# Nanobody mutations against a Thalassomonas helix-turn-helix transcriptional regulator

Target sequence: MSSAEQLLQFNESIRAEPLLPFTITPVKPVETLTAKELFFIHQLDKITAEHHHDLLFNSSVAAKLLATSQRQLHRKLTQLFQKNFTQYLGQYRLARALPLLKTGLQIVLICDMVGFSSPSYFAKCFKKTYGITPKQFQQGKR

Starting nanobody, numbered sequentially: QVQLQESGGGLVQPGGSLRLSCAASGTNSRGNDAGWYRQAPGKERELVASIYPLDITWYAESVEGRFTISRDNVKNTLYLQMNSLKPEDTAMYYCRDFNYDSWGQGTQVTVSS

All structures and binding outcomes here are computed predictions, not assay results.

## Round 1: Y52L+P53K

Computationally, Y52L+P53K bound far less favorably than the starting design. In CDR2, Tyr52 had packed against target Leu98, Tyr130 and Phe137 and hydrogen-bonded to Tyr130's backbone, while Pro53 touched target Ala95, Leu98 and Tyr130. No reliable pose emerged. Lysine may have suited this hydrophobic patch poorly.

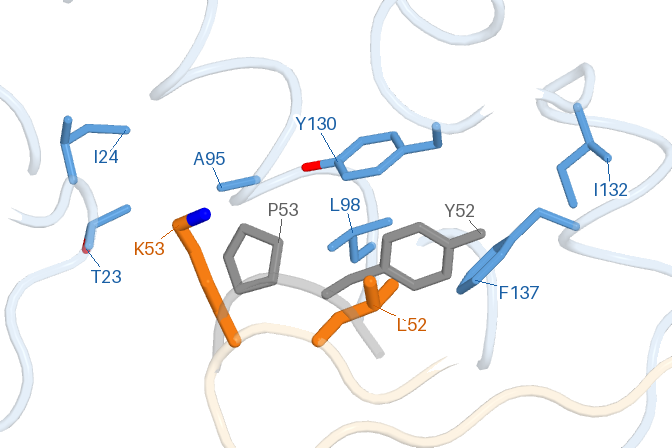
Y52L+P53K near target Leu98, Tyr130 and Phe137, with old side chains gray, new ones orange and target residues blue. Dashes in these pictures mark polar contacts in a single prediction; the text counts only contacts that most of the models share.

## Round 2: D33E+Y52N

Swapped into the working design, D33E+Y52N severely impaired predicted binding. CDR1's Asp33 had rested against target Tyr130. Glutamate lengthened that side chain, and asparagine removed much of position 52's nonpolar surface. With no dependable pose, either could have been responsible.

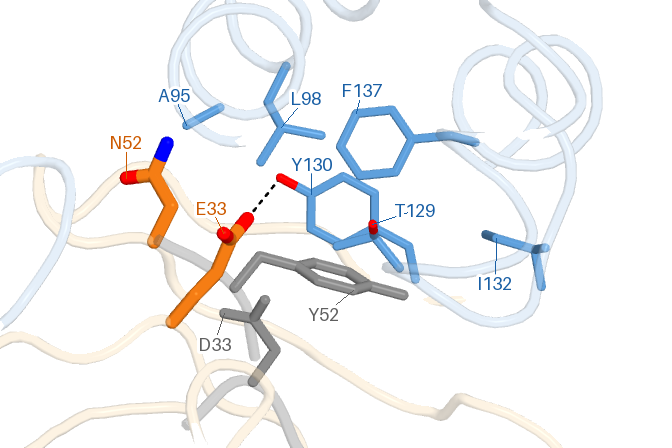
D33E+Y52N beside target Leu98, Tyr130 and Phe137.

## Round 3: Y52R+Y100F

Y52R+Y100F was a major setback for modelled binding. CDR3's Tyr100 had only grazed target Gln82, so I would suspect the charge introduced at the hydrophobic patch, although the complex was too uncertain to check.

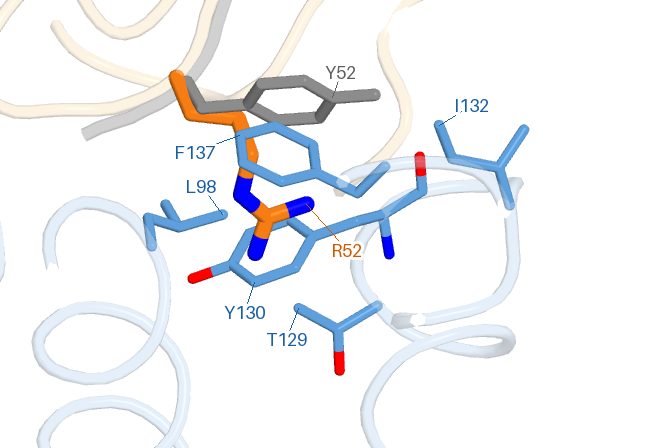
Y52R, overlaid on the earlier pose, near target Leu98, Tyr130 and Phe137.

## Round 4: T57A+Y59L

The T57A+Y59L variant was predicted to be a much weaker binder. In CDR2, Thr57 had hydrogen-bonded to target Lys102 and Arg142, while Tyr59 paired backbones with target Lys141 and packed against Arg142. Losing a hydroxyl and a ring may have loosened this hold on the target's tail, but no credible pose remained.

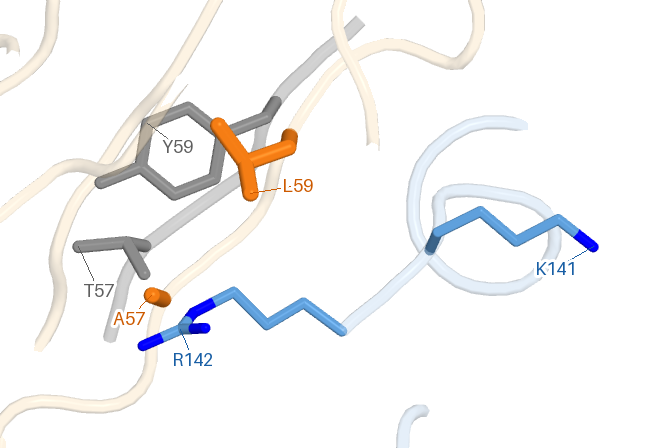
T57A+Y59L beside target Lys141 and Arg142.

## Round 5: L54M+I56E

The computed verdict on L54M+I56E was an impaired binder, with no settled pose. CDR2's Leu54 had merely brushed target Arg96, whereas Ile56 sat against target Leu98, Pro99 and Phe137. Placing a carboxylate among those nonpolar groups was the likelier problem.

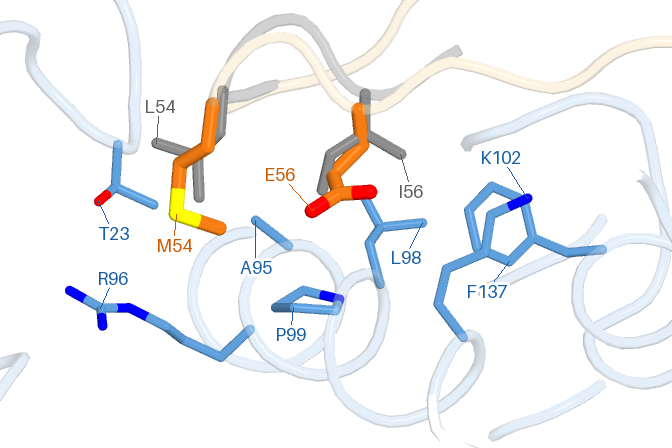
L54M+I56E near target Arg96, Leu98, Pro99 and Phe137.

## Round 6: Y52F+W58Y

Y52F+W58Y was expected to make binding far inferior to the working design's. CDR2's Trp58 had covered target Ile132, Phe137 and Gly140 and hydrogen-bonded to Gln136's backbone. The mutations shrank that ring and removed Tyr52's hydroxyl, leaving no trustworthy pose.

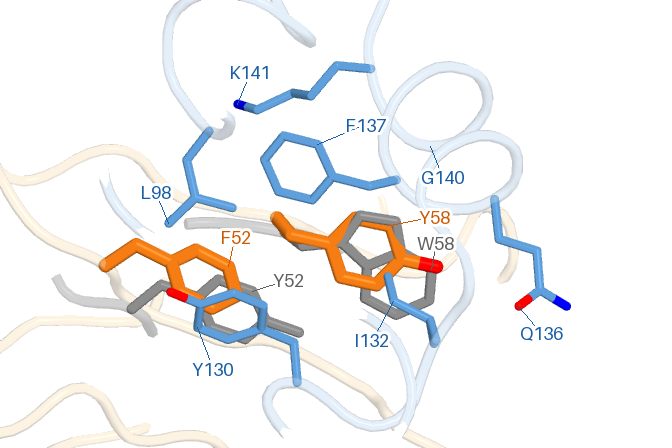
Y52F+W58Y near target Tyr130, Ile132 and Phe137.

## Round 7: P53I+Y59F

Computationally, P53I+Y59F bound comparably to the working design, which was retained. Ile53 only skimmed target Thr23, Ala95 and Leu98. Phe59 still packed against target Arg142 but lost the backbone bond to Lys141. New contacts from binder Asn28 to target Pro26, Val27 and Lys28 may have compensated.

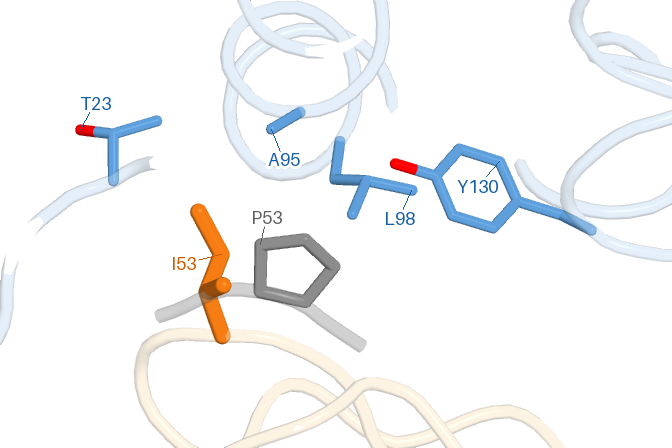
P53I near target Thr23, Ala95 and Leu98.

## Round 8: D33W+Y59W

D33W+Y59W impaired modelled binding. Bulky indoles replaced Asp33, beside target Tyr130, and Tyr59, beside target Arg142. Crowding was plausible at either site, but there was no reliable pose to inspect.

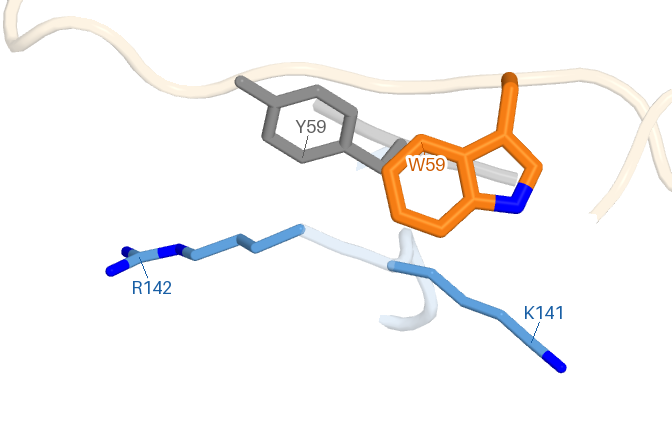
Y59W beside target Lys141 and Arg142.

## Round 9: W58Y

On its own, W58Y was a setback for predicted binding, though milder than round 6, and its placement was again uncertain. Tyrosine probably could not reproduce the indole's broad packing on target Ile132 and Phe137 or its bond to Gln136.

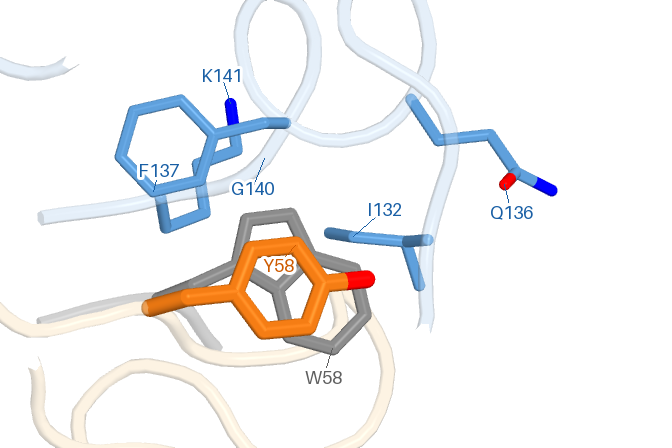
W58Y near target Ile132, Gln136 and Phe137.

## Round 10: P53N+N99D

The P53N+N99D variant was about equal to the working design in computed binding and was not kept. Asn53 traded proline's contacts for packing on target Thr23. In CDR3, Asp99 hydrogen-bonded to target Gln91, where Asn99 had lacked a steady partner. Gains and losses apparently balanced.

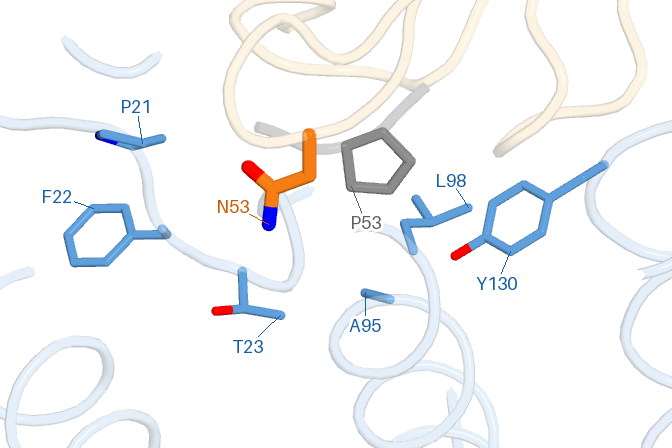
P53N near target Thr23, Ala95 and Tyr130.

## Round 11: N28T+Y52L

The predicted verdict on N28T+Y52L was a greatly improved binder, and it became the working design. CDR1's Thr28 kept the packing on target Val27 but lost asparagine's bond to Gln82. Leu52 still met target Leu98, Tyr130 and Phe137, without tyrosine's hydrogen bond. Binder Leu54 and Ile56 gained contacts with target Pro99 and Lys102, respectively, so CDR2 may have seated better. Neither mutation was isolated, but round 1 now pointed toward Lys53.

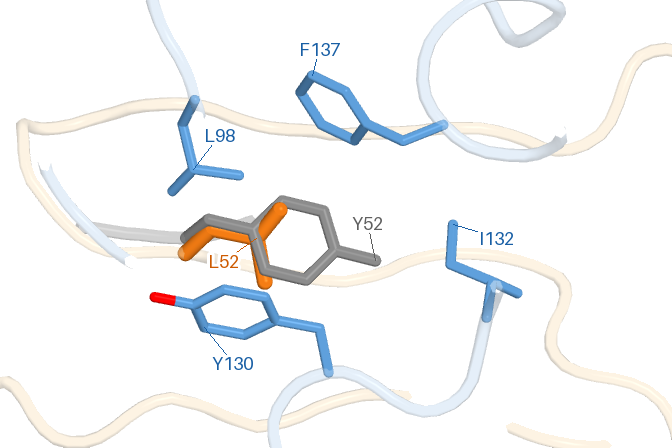
Y52L against target Leu98, Tyr130 and Phe137.

## Round 12: P53N+N99Q

P53N+N99Q was expected to leave binding far inferior to the new working design's. Pro53 had packed on the hydrophobic patch, and Asn99 had lightly touched target Lys83 and Gln91. No dependable pose resulted, and the old contacts did not explain so large a drop.

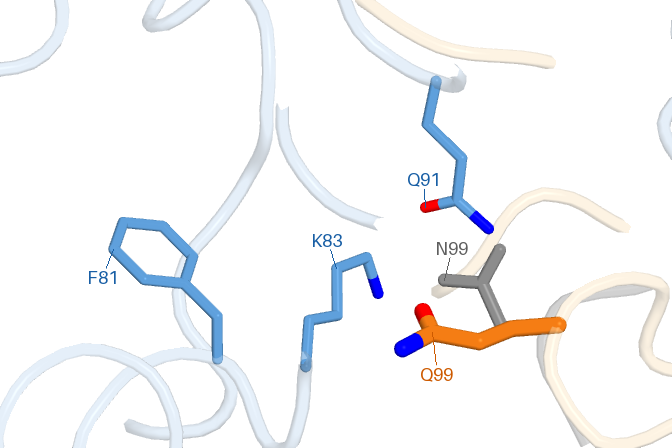
N99Q, overlaid on the earlier pose, near target Phe81, Lys83 and Gln91.

## Round 13: P53N+F98M

Computationally, P53N+F98M bound less favorably than the working design. Asn53 gave up proline's packing and barely reached target Phe22 and Thr23. CDR3's Met98 touched target Tyr130, as phenylalanine had, and binder Arg96 gained bonds to the backbones of target Lys128 and Thr129. Lost CDR2 packing, including on target Pro99 and Lys102, perhaps outweighed these.

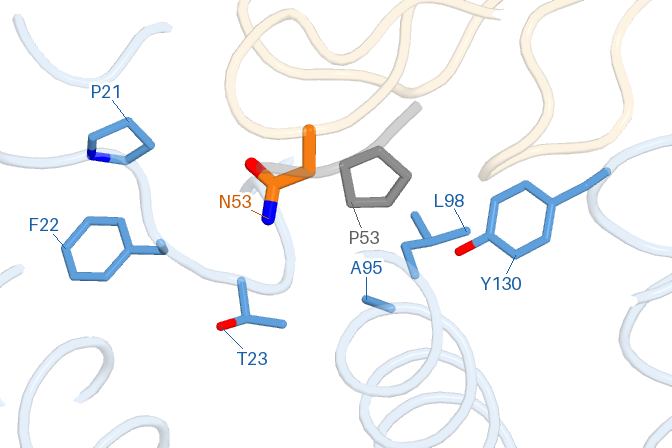
P53N near target Phe22, Thr23 and Ala95.

## Round 14: L54F+F98M

L54F+F98M boosted predicted binding, and both mutations were carried forward. Leu54 had touched target Thr23 and Pro99, whereas the broader Phe54 lay against the target helix at Ala95, Arg96 and Pro99. Met98 stayed on target Tyr130, and binder Arg96 again bonded to target Lys128 and Thr129, suggesting that flexible methionine accommodated those bonds.

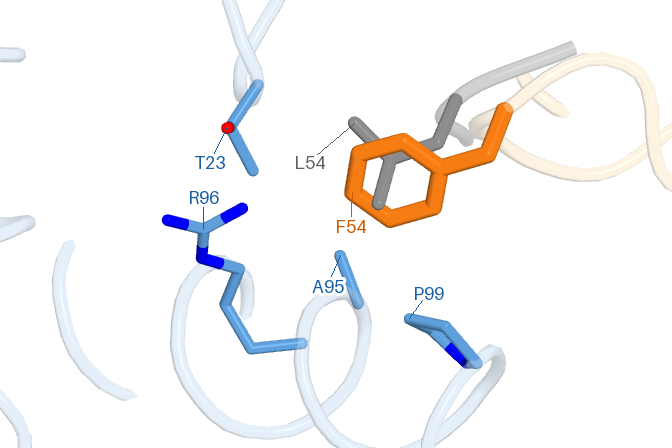
L54F against target Ala95, Arg96 and Pro99.

## Round 15: T28N+F54G

T28N+F54G was a severe setback for modelled binding, with no credible pose. Thr28 had only brushed target Val27, Lys28 and Pro29. Glycine stripped away Phe54's packing and made CDR2 more flexible, a plausible cause, although the return to Asn28 could also have mattered.

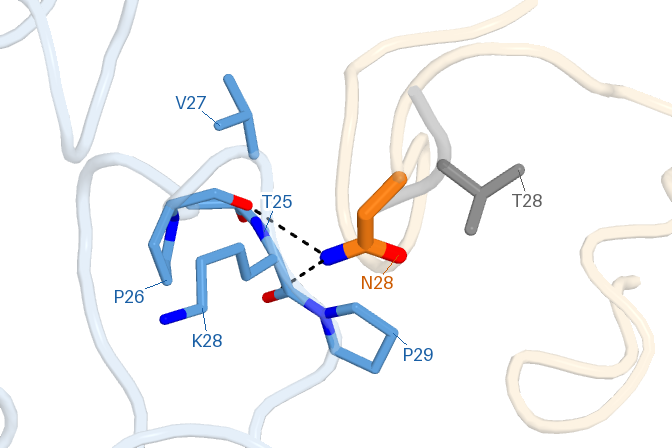
T28N near target Val27, Lys28 and Pro29.

## Round 16: P53N

The P53N variant was a stronger predicted binder and became the working design. Pro53 had packed on target Ala95 and Leu98. Asn53 kept the Ala95 contact and hydrogen-bonded to target Thr23's backbone, a bond not seen in rounds 10, 12 or 13. Neighboring Phe54, absent then, may have helped position the amide.

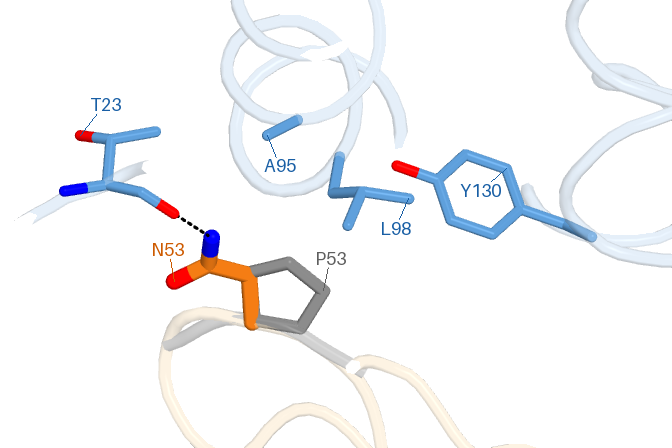
P53N between target Thr23 and Ala95.

## Round 17: T28Y+N32D

The computed verdict on T28Y+N32D was an improved binder, and both were kept. Thr28 had paired backbones with target Val27 and packed on Lys28 and Pro29. Tyr28 packed on Val27, while binder Ser29 took over the backbone bond. In CDR1, Asn32 had scarcely touched target Thr25, but Asp32 hydrogen-bonded to its side chain and backbone and packed on it and Ile24. Carboxylates accept such bonds well, which perhaps offset binder Arg30's lost salt bridge to target Glu31.

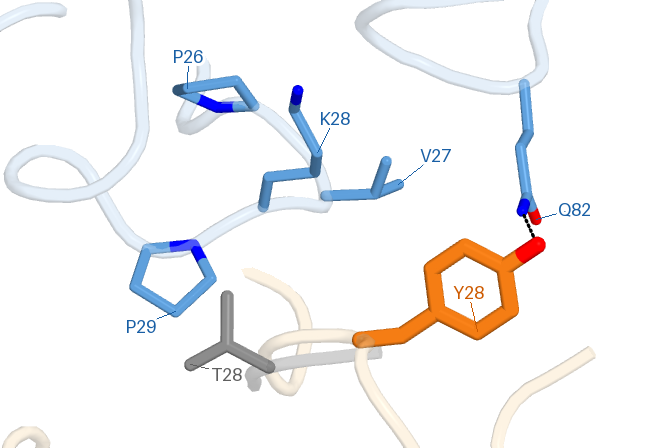
T28Y near target Val27, Lys28 and Pro29.

## Round 18: L52Y+M98F

L52Y+M98F was expected to make binding far inferior to the working design's. Tyr52 kept leucine's packing partners and regained its bond to target Tyr130, while Phe98 touched target Tyr130 and Gly131. However, binder Asp32 lost packing on target Thr25, Asn53 left target Ala95, and binder Arg96 lost its bond to target Lys128. The two rings may have displaced the surrounding loops.

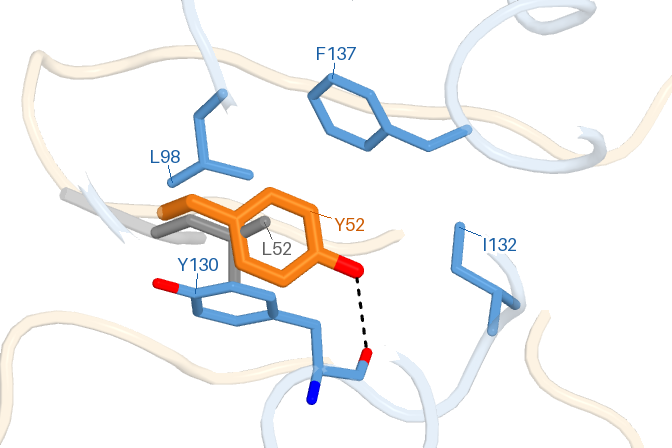
L52Y against target Leu98, Tyr130 and Phe137.

## What the predictions favor

The best design came from round 17 and carried N28Y+N32D+Y52L+P53N+L54F+F98M. It had a confidently modelled interface and far better predicted binding than the start.

Final sequence: QVQLQESGGGLVQPGGSLRLSCAASGTYSRGDDAGWYRQAPGKERELVASILNFDITWYAESVEGRFTISRDNVKNTLYLQMNSLKPEDTAMYYCRDMNYDSWGQGTQVTVSS

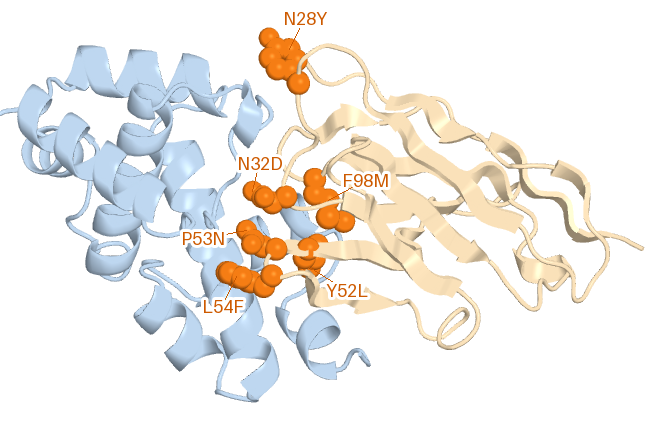
The final complex, with the target pale blue, the binder pale orange and mutated side chains as orange spheres.

The predictions favored a hydrophobic CDR2 core: Leu52 and Ile56 on target Leu98 and Phe137, Phe54 on the helix around target Pro99, and Trp58 on target Ile132 and Phe137. Binder Asp33 and Met98 flanked target Tyr130.

Around that core, they favored polar groups meeting exposed target backbone: Asp32 at Thr25, Asn53 at Thr23, Thr57 at Arg142, and binder Arg96 at Lys128 and Thr129. Tyr28 and Tyr100 added aromatic packing on target Val27.

The models argued against shrinking Trp58 to tyrosine. With weaker evidence, since these came in pairs, they disfavored charge at binder positions 52, 53 or 56, glycine at 54, larger residues at 33, and restoring rings at both 52 and 98. Asn53 was favored only once Phe54 and Met98 were both present, so it should be judged together with the surrounding residues.